Substitutions in a minibinder against a DUF721 domain-containing protein

The target is a bacterial DUF721 domain-containing protein.

Target sequence: MRKTKKELQRYVNELCELAQQLFPGAKVRVKPPYETEDADIIVELPSDWRGGTARQRDILIRRKLDILMETGYDILVFIEKPNRRKVSGDGTKKAKTKAAR

Starting binder sequence: QIFSFRELFREVFFEFFKKKFLSSEENPEERLKRQYSLMTFYENVSEKFFALLRKGYSAEEAFKKLISSDEVSPEEKIFLKYVLKKYKKLQ

Predicted complex (target, then binder):
């Protein structure tokens, strides 16, 4: 199967819609690939999200694997929990963000 | 030379699971189920690691955090320790 930007975008959109269904209220963003994958999807959970994400993550992973096996599009999906605690000095990224504000 | 953690993780995945992944089974459907289960395992652990890299953690910090985490299965920890071992040999 030949890769095209139009087909990639259709599968990315499908995964974004699935993520929104699995995580109501999540902010879903698409990012350029970080390494060798075709696209990255960032699912930022709402600040009031309670409980785990394992079942939803498994459903997303299953669908992205189906897409990979049938089409060759390698789309990564990252689930980001909101930072609910004020914790300074945990990493360079967080320290850098705090310094900018 | 450009280093890639995705290539390193994939290399270790095949070292760990090549025999299971390619083993002949009597039932093709059971073989496919096993292959999907192994790929799901790989995707879960690798994406946890890459999520930390995207947040700005160093590779060593990401390995340490995941290997000590109660939310990472023992099997995932064994896999990560092997990736870490290979990573250190490349340093």
């Amino acid at each position: 199967m030949r890769k095209t930007k139009k087909e990639l975008q259709r599968y990315v959109n499908e995964l974004c819609e699935l993520a929104q269904q699995l995580f109501p209220g999540a902010k879903v963003r698409v990012k350029p690939p970080y390494e060798t994958e075709d696209a990255d999807i960032i699912v930022e959970l709402p600040s009031d999200w309670r409980g785990g994400t394992a079942r939803q993550r498994d459903i997303l992973i299953r669908r992205k694997l189906d897409i990979l096996m049938e089409t060759g599009y390698d789309i990564l999906v990252f689930i980001e929990k909101p930072n609910r605690r004020k914790v300074s000095g945990d990493g360079t990224k967080k320290a850098k963000t705090k310094a900018a504000r | 030379q450009i280093f890639s953690f995705r290539e390193l993780f994939r290399e270790v995945f095949f070292e760990f699971f090549k025999k299971k992944f390619l083993s002949s089974e009597e039932n093709p459907e059971e073989r496919l189920k096993r292959q999907y289960s192994l790929m799901t395992f790989y995707e879960n652990v690798s994406e946890k690691f890459f999520a930390l890299l995207r947040k700005g953690y160093s590779a060593e910090e990401a390995f340490k955090k995941l290997i000590s985490s109660d939310e990472v299965s023992p099997e995932e920890k064994i896999f990560l320790k092997y990736v870490l071992k290979k990573y250190k040999k490349l340093q």

Every structure and binding effect described here, however reasonable it looks, is a computed prediction and not a measurement.

Step 1. E47D/K48M/A51Q, all in the binder's second helix, is predicted to stabilize the complex. The starting design has no reliable placement on the target, whereas this variant settles into a defined one. Binder D47 forms a salt bridge with target K64, lies against L76 and hydrogen-bonds to the backbone of V77. Binder Q51 rests on target F78 and hydrogen-bonds to the backbone of I79, while binder M48 only grazes target R57. Aspartate and glutamine plausibly suit the available backbone groups of this target strand, though no single substitution can be credited. The variant becomes the incumbent, the design on which further substitutions are made and against which they are judged.

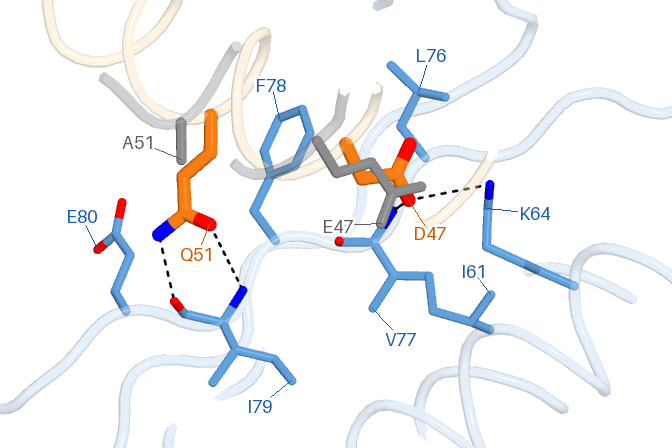
E47D and A51Q, with old side chains in gray and new ones in orange, beside target K64, L76, V77, F78 and I79 in blue. Here and below, any dashes link polar atoms that lie close in one sampled model; the text goes by what most predictions agree on, which may be fewer bonds.

Step 2. S4L ranks lower than the incumbent. Binder S4, in the loop before the first helix, hydrogen-bonds to target E35. Leucine has no hydroxyl to offer that carboxylate, which may be why the variant cannot be placed with confidence. Serine stays.

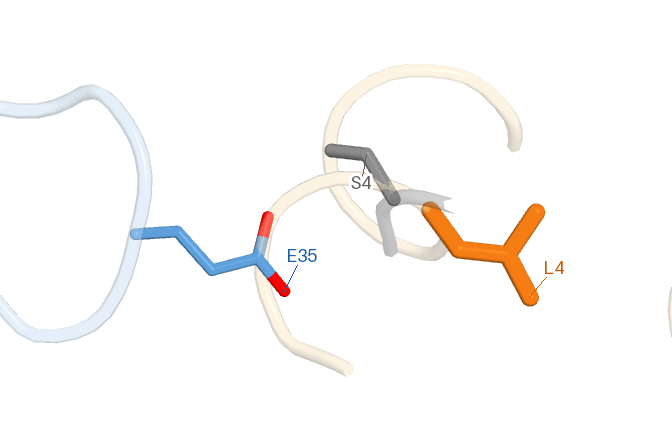
S4L near target E35, with the variant superimposed on the incumbent's pose.

Step 3. S4L/N44L/Q51N/R54E brings a large predicted loss, and no dependable binding mode remains. Besides repeating S4L, it removes the amide of binder N44, a residue that hydrogen-bonds to target R57, and shortens binder Q51, which reaches the backbone of target I79. It also reverses the charge of binder R54, which lies against target K31, Y34 and F78, hydrogen-bonds to the backbone of P32 and pairs with D40. A glutamate could repel D40, but the four effects cannot be separated. None of the substitutions is kept.

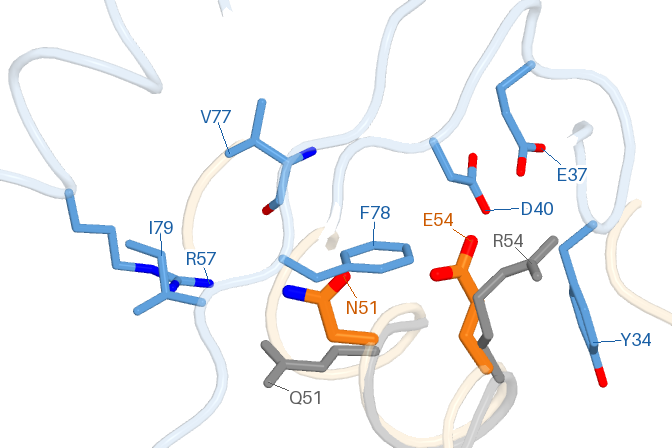
R54E and Q51N overlaid on the incumbent's pose, with target Y34, D40, F78 and I79.

Step 4. L53I/K55M/E71R is expected to hurt badly. In the incumbent's second helix, L53 leans on target Y34 and binder K55 just brushes target E80. Binder E71, in a loop, forms a salt bridge with target K81. Arginine would turn that attraction into repulsion, and the beta-branched isoleucine may suit a helix less well than leucine. Either could contribute to the variant's uncertain placement, and it is set aside.

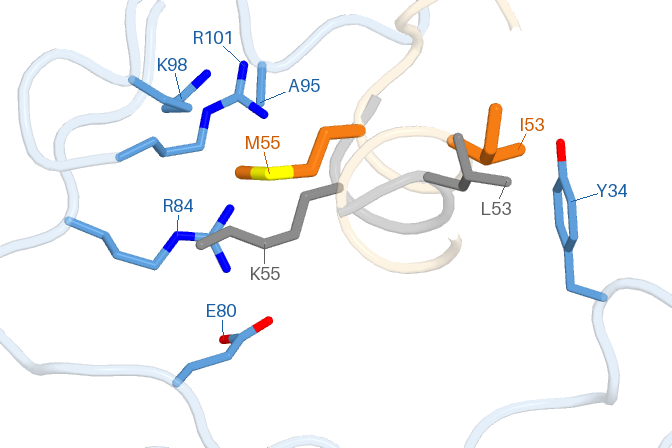
K55M and L53I, shown with target residues including Y34, E80 and R84.

Step 5. F5L/R6K/Y57H comes out far behind, without a settled pose. Binder F5 and R6, in the first helix, both hydrogen-bond through their backbones to target E35. The R6 residue also lies along target E35, T36 and L76 and forms a salt bridge with D74, while binder Y57 has no lasting target contact. Lysine preserves the charge, and backbone bonds need no particular side chain, so the contacts do not readily explain a loss this large. The incumbent stands.

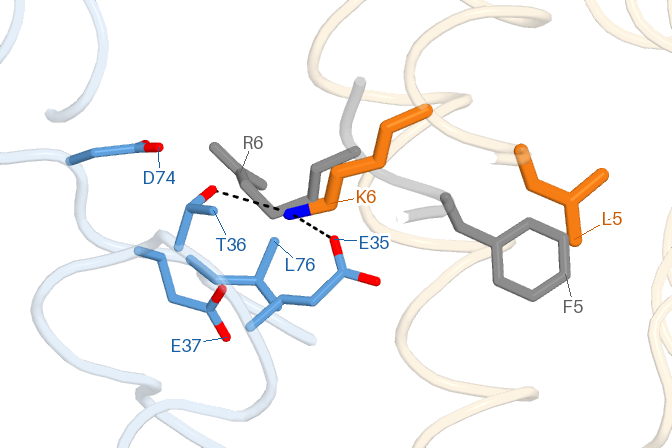
R6K and F5L beside target E35, T36, D74 and L76.

Step 6. Y36F/D47E/K64P is predicted to destabilize the complex severely. Binder Y36, in the second helix, nestles against target R62, L65 and D66, hydrogen-bonding to D66 and the backbone of R62. Phenylalanine keeps the ring but lacks the hydroxyl. D47E lengthens the side chain that links target K64 to the V77 backbone. The binder's own K64 makes no steady target contact, but proline there could disrupt the third helix. All three are credible reasons why the variant loses its defined pose, and it is dropped.

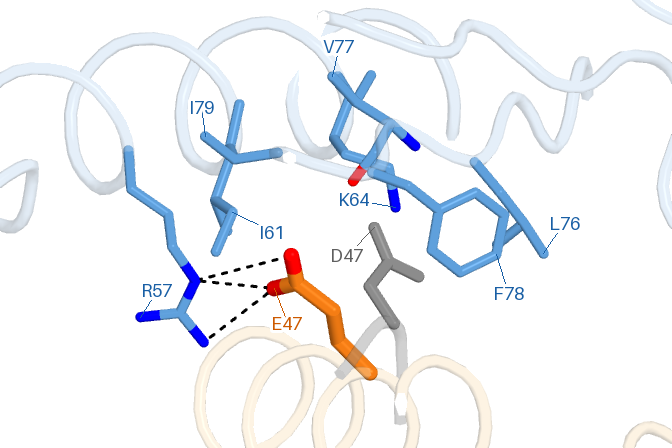
D47E among target I61, K64, L76 and V77.

Step 7. R54Y, made alone, ranks far lower and leaves the binder's placement unresolved. Tyrosine could in principle lie against target Y34 and F78, but it cannot reproduce arginine's salt bridge with target D40. In this incumbent, the charge or the reach of R54 appears to matter, and arginine is retained.

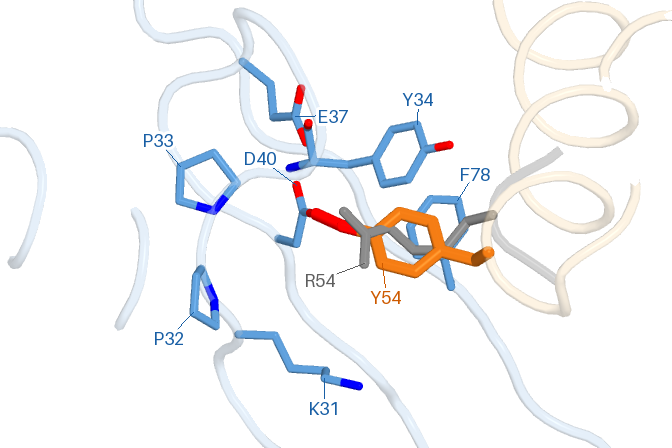
R54Y with target K31, P32, Y34, D40 and F78.

Step 8. R54L produces a large predicted loss as well. Leucine offers a nonpolar surface to the target's aromatic rings, but its side chain can neither pair with target D40 nor hydrogen-bond to the P32 backbone. No reliable pose emerges, suggesting that hydrophobic character alone does not replace arginine here. The incumbent is unchanged.

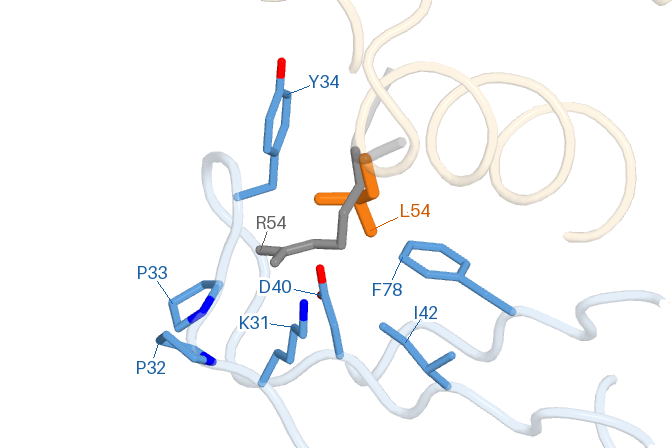
R54L superimposed on the incumbent's pose, near target K31, Y34, D40 and F78.

Step 9. F50N is expected to hurt. Binder F50 projects from the second helix onto target E35 and F78. Asparagine is smaller and polar, so it probably covers the F78 ring poorly, and it is also less inclined to form a helix. The variant has no convincing docked position and is discarded.

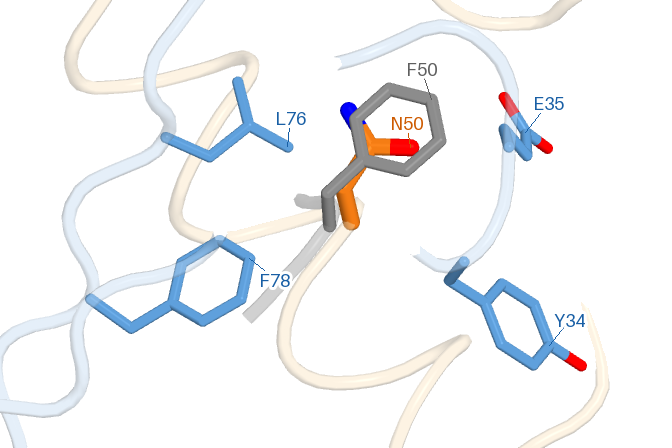
F50N facing target Y34, E35, L76 and F78.

Step 10. F50L also comes out behind, again with an uncertain pose. Leucine is hydrophobic and comfortable in a helix, so polarity and helix preference cannot account for both results at binder position 50. Leucine and asparagine share a short, branched shape, which may fail to reach across target E35 and F78. Phenylalanine stays in the incumbent.

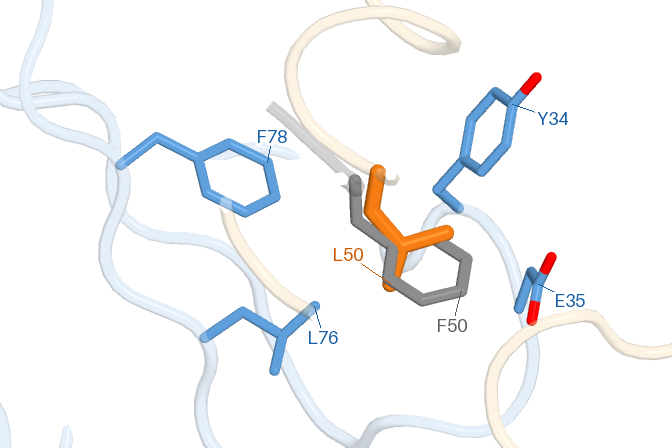
F50L beside target Y34, E35, L76 and F78.

Step 11. F50Y/R54I/Y57F/K64A ranks far lower and is not adopted. Binder Y57 and K64 have no persistent target contacts, so the direct changes to the interface are a hydroxyl added near target E35 and F78 and the removal of the salt bridge to target D40. The lack of a defined pose agrees with the earlier replacements of binder R54, although the other substitutions may contribute.

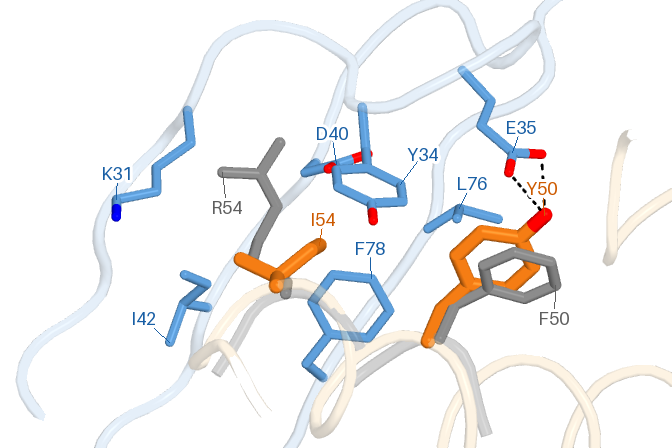
R54I and F50Y with target K31, Y34, E35, D40 and F78.

Step 12. R6Y/D47F/Y57W is predicted to destabilize the complex greatly. Aromatic rings replace the charges that pair binder R6 with target D74 and binder D47 with target K64. Phenylalanine also cannot hydrogen-bond to the backbone of target V77 as aspartate does, and its bulk may crowd the site. Y57W enlarges a binder loop residue with no steady partner on the target. The variant cannot be positioned reliably, and the incumbent holds.

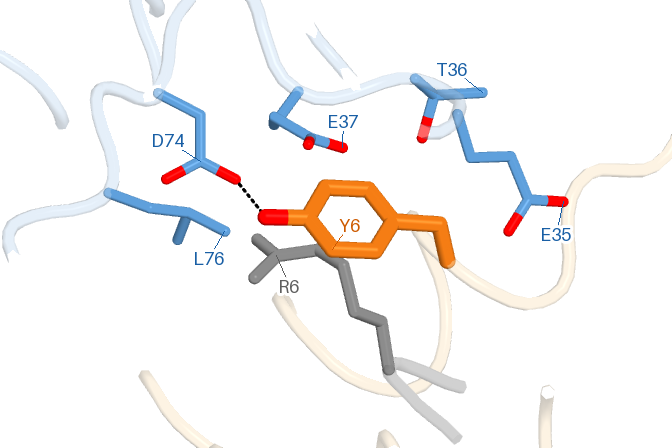
R6Y near target E35, T36, D74 and L76.

Step 13. F50M/L52D/R54Y/K55N gives a large predicted gain and becomes the incumbent. Binder M50 keeps the contacts with target E35 and F78 and extends them to Y34 and L76, perhaps because its flexible, unbranched chain reaches where leucine and asparagine cannot. Binder Y54 lies against target K31, Y34, D40 and F78, giving up the salt bridge and the bond to the P32 backbone. Binder D52 has no lasting target contact, and binder N55 only skims target E80 and T97. Since R54Y alone ranks far lower in step 7, the accompanying substitutions must either accommodate it or outweigh its cost. Methionine, one helical turn away, is a plausible partner, but no variant isolates its role.

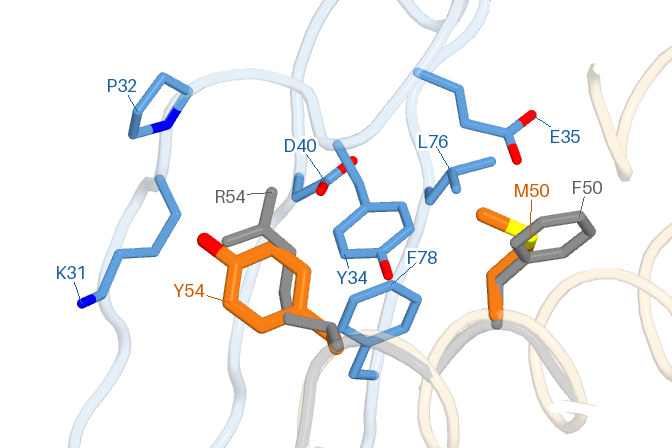
R54Y and F50M among target K31, Y34, E35, D40, L76 and F78.

Step 14. D52N is expected to help and is carried forward. Neither side chain at this position in the binder's second helix makes steady contact with the target, and elsewhere binder R6 loses its packing against target L76. The contacts therefore do not explain the gain. Removing a negative charge may act indirectly, through the binder's fold or its overall electrostatics.

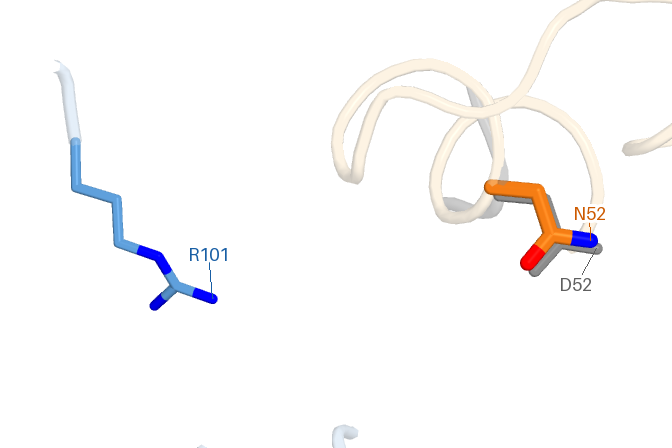
D52N, shown with target R101.

Step 15. T40V comes out ahead and takes over as the incumbent. Binder T40, in the second helix, touches target L65, whereas valine contacts both L65 and R62. Binder D47 also gains packing against target I61 and K64. Valine has nearly the shape of threonine, with a methyl in place of the hydroxyl, so the likely benefit is a better match to the nonpolar surface of this target helix.

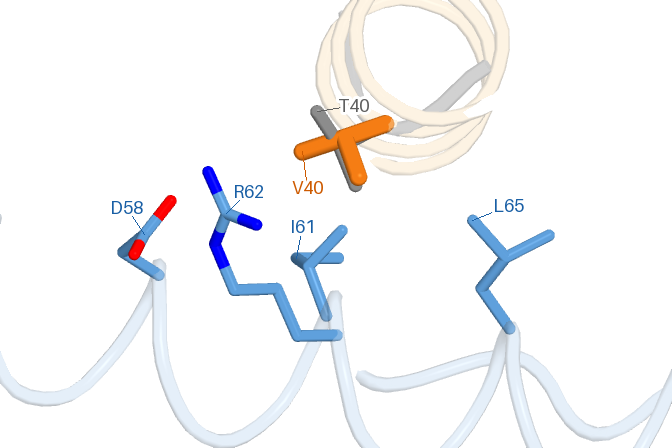
T40V beside target D58, I61, R62 and L65.

Step 16. K65I leaves the ranking essentially unchanged. Neither lysine nor isoleucine at this site in the binder's third helix engages the target steadily. Binder D47 loses its packing against target K64, at no evident cost. The incumbent keeps its lysine.

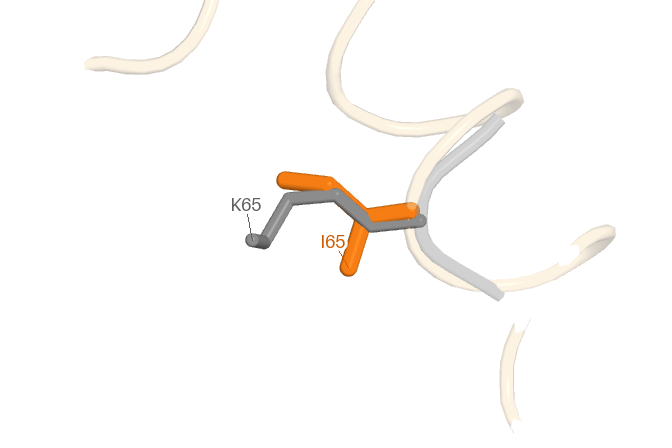
K65I, with no target residue near enough to be drawn.

Step 17. M39L/E43D/Q51M/E71L results in a large predicted loss, with no trustworthy pose. In the incumbent, M39 rests on target L65 and M69, and binder E43 lies against target L65 while pairing with K64, despite sitting near the like charge of target D74. Both replacements have less reach. Q51M removes the amide that bonds to the backbone of target I79, and E71L removes the salt bridge to target K81. Disturbing so much polar pairing at once probably matters, though the individual costs are unknown. The variant is rejected.

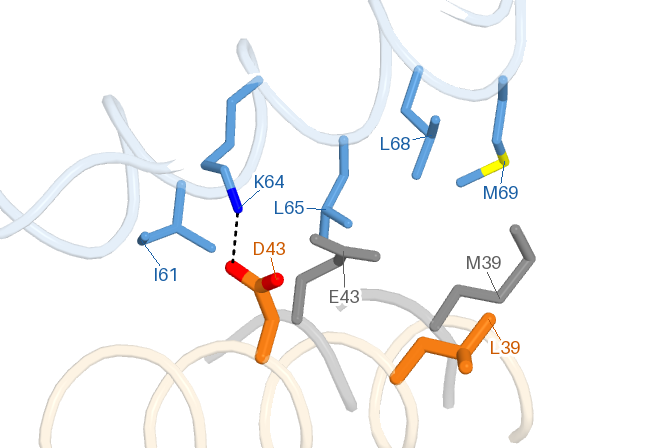
E43D and M39L against target K64, L65, L68 and M69.

Step 18. R6L/K65I/S69Y ranks about level with the incumbent and is not retained. Binder L6 loses arginine's salt bridge with target D74 and its contact with L76, but it preserves the backbone hydrogen bond to E35 and settles against E35 and E37. Binder I65 still has no steady target contact, and binder Y69, in a loop, makes only a glancing one with target K81. The salt bridge thus seems dispensable in this setting, which cautions against blaming position 6 alone for steps 5 and 12.

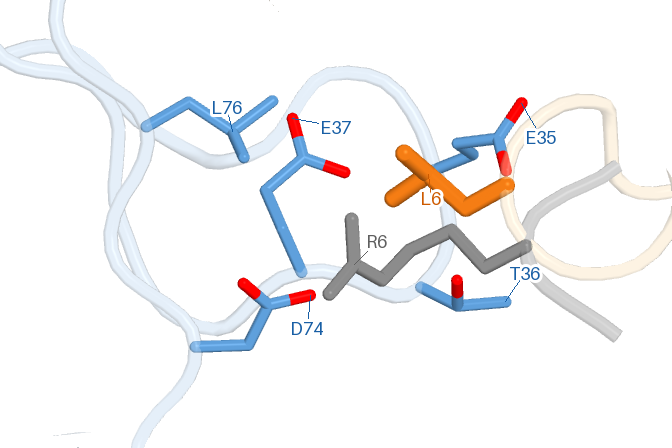
R6L with target E35, T36, E37, D74 and L76.

The best design overall is the incumbent from step 15, which differs from the start by T40V/E47D/K48M/F50M/A51Q/L52N/R54Y/K55N. It ranks far higher than the starting design, and its interface is predicted with confidence.

Final binder sequence: QIFSFRELFREVFFEFFKKKFLSSEENPEERLKRQYSLMVFYENVSDMFMQNLYNGYSAEEAFKKLISSDEVSPEEKIFLKYVLKKYKKLQ

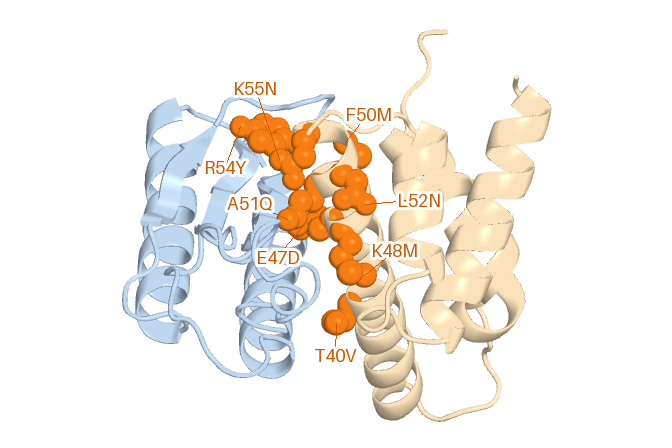
The final complex, with the target in pale blue, the binder in pale orange and side chains that differ from the start as orange spheres.

The predictions favor a binder that lays one long helix across the target's helix and neighboring strand. Against the target helix, they favor a tyrosine at binder position 36, able to hydrogen-bond to target R62 and D66, and nonpolar side chains at 39 and 40 over target L65, with valine preferred to threonine at 40. The middle of the interface is polar. Binder E43 and D47 pair with target K64, binder N44 bonds to target R57, and the short acid at 47 and long amide at 51 meet the backbone of target V77 and I79.

Around target Y34 and F78, the favored arrangement is binder M50, L53 and Y54, with the methionine and tyrosine supported only as part of a combination. At the edges, binder S4 and the backbone of residues 5 and 6 hold target E35, and an acid at binder position 71 meets target K81. Away from the direct contacts, asparagine ranks above aspartate at 52.

The predictions disfavor leucine at binder position 4 and, in the background tested, short branched side chains at 50 or replacement of R54 on its own. Removing the Y36 hydroxyl, enlarging D47, replacing Q51 or E71, and putting proline in the third helix also look best avoided, although that evidence comes only from combined substitutions.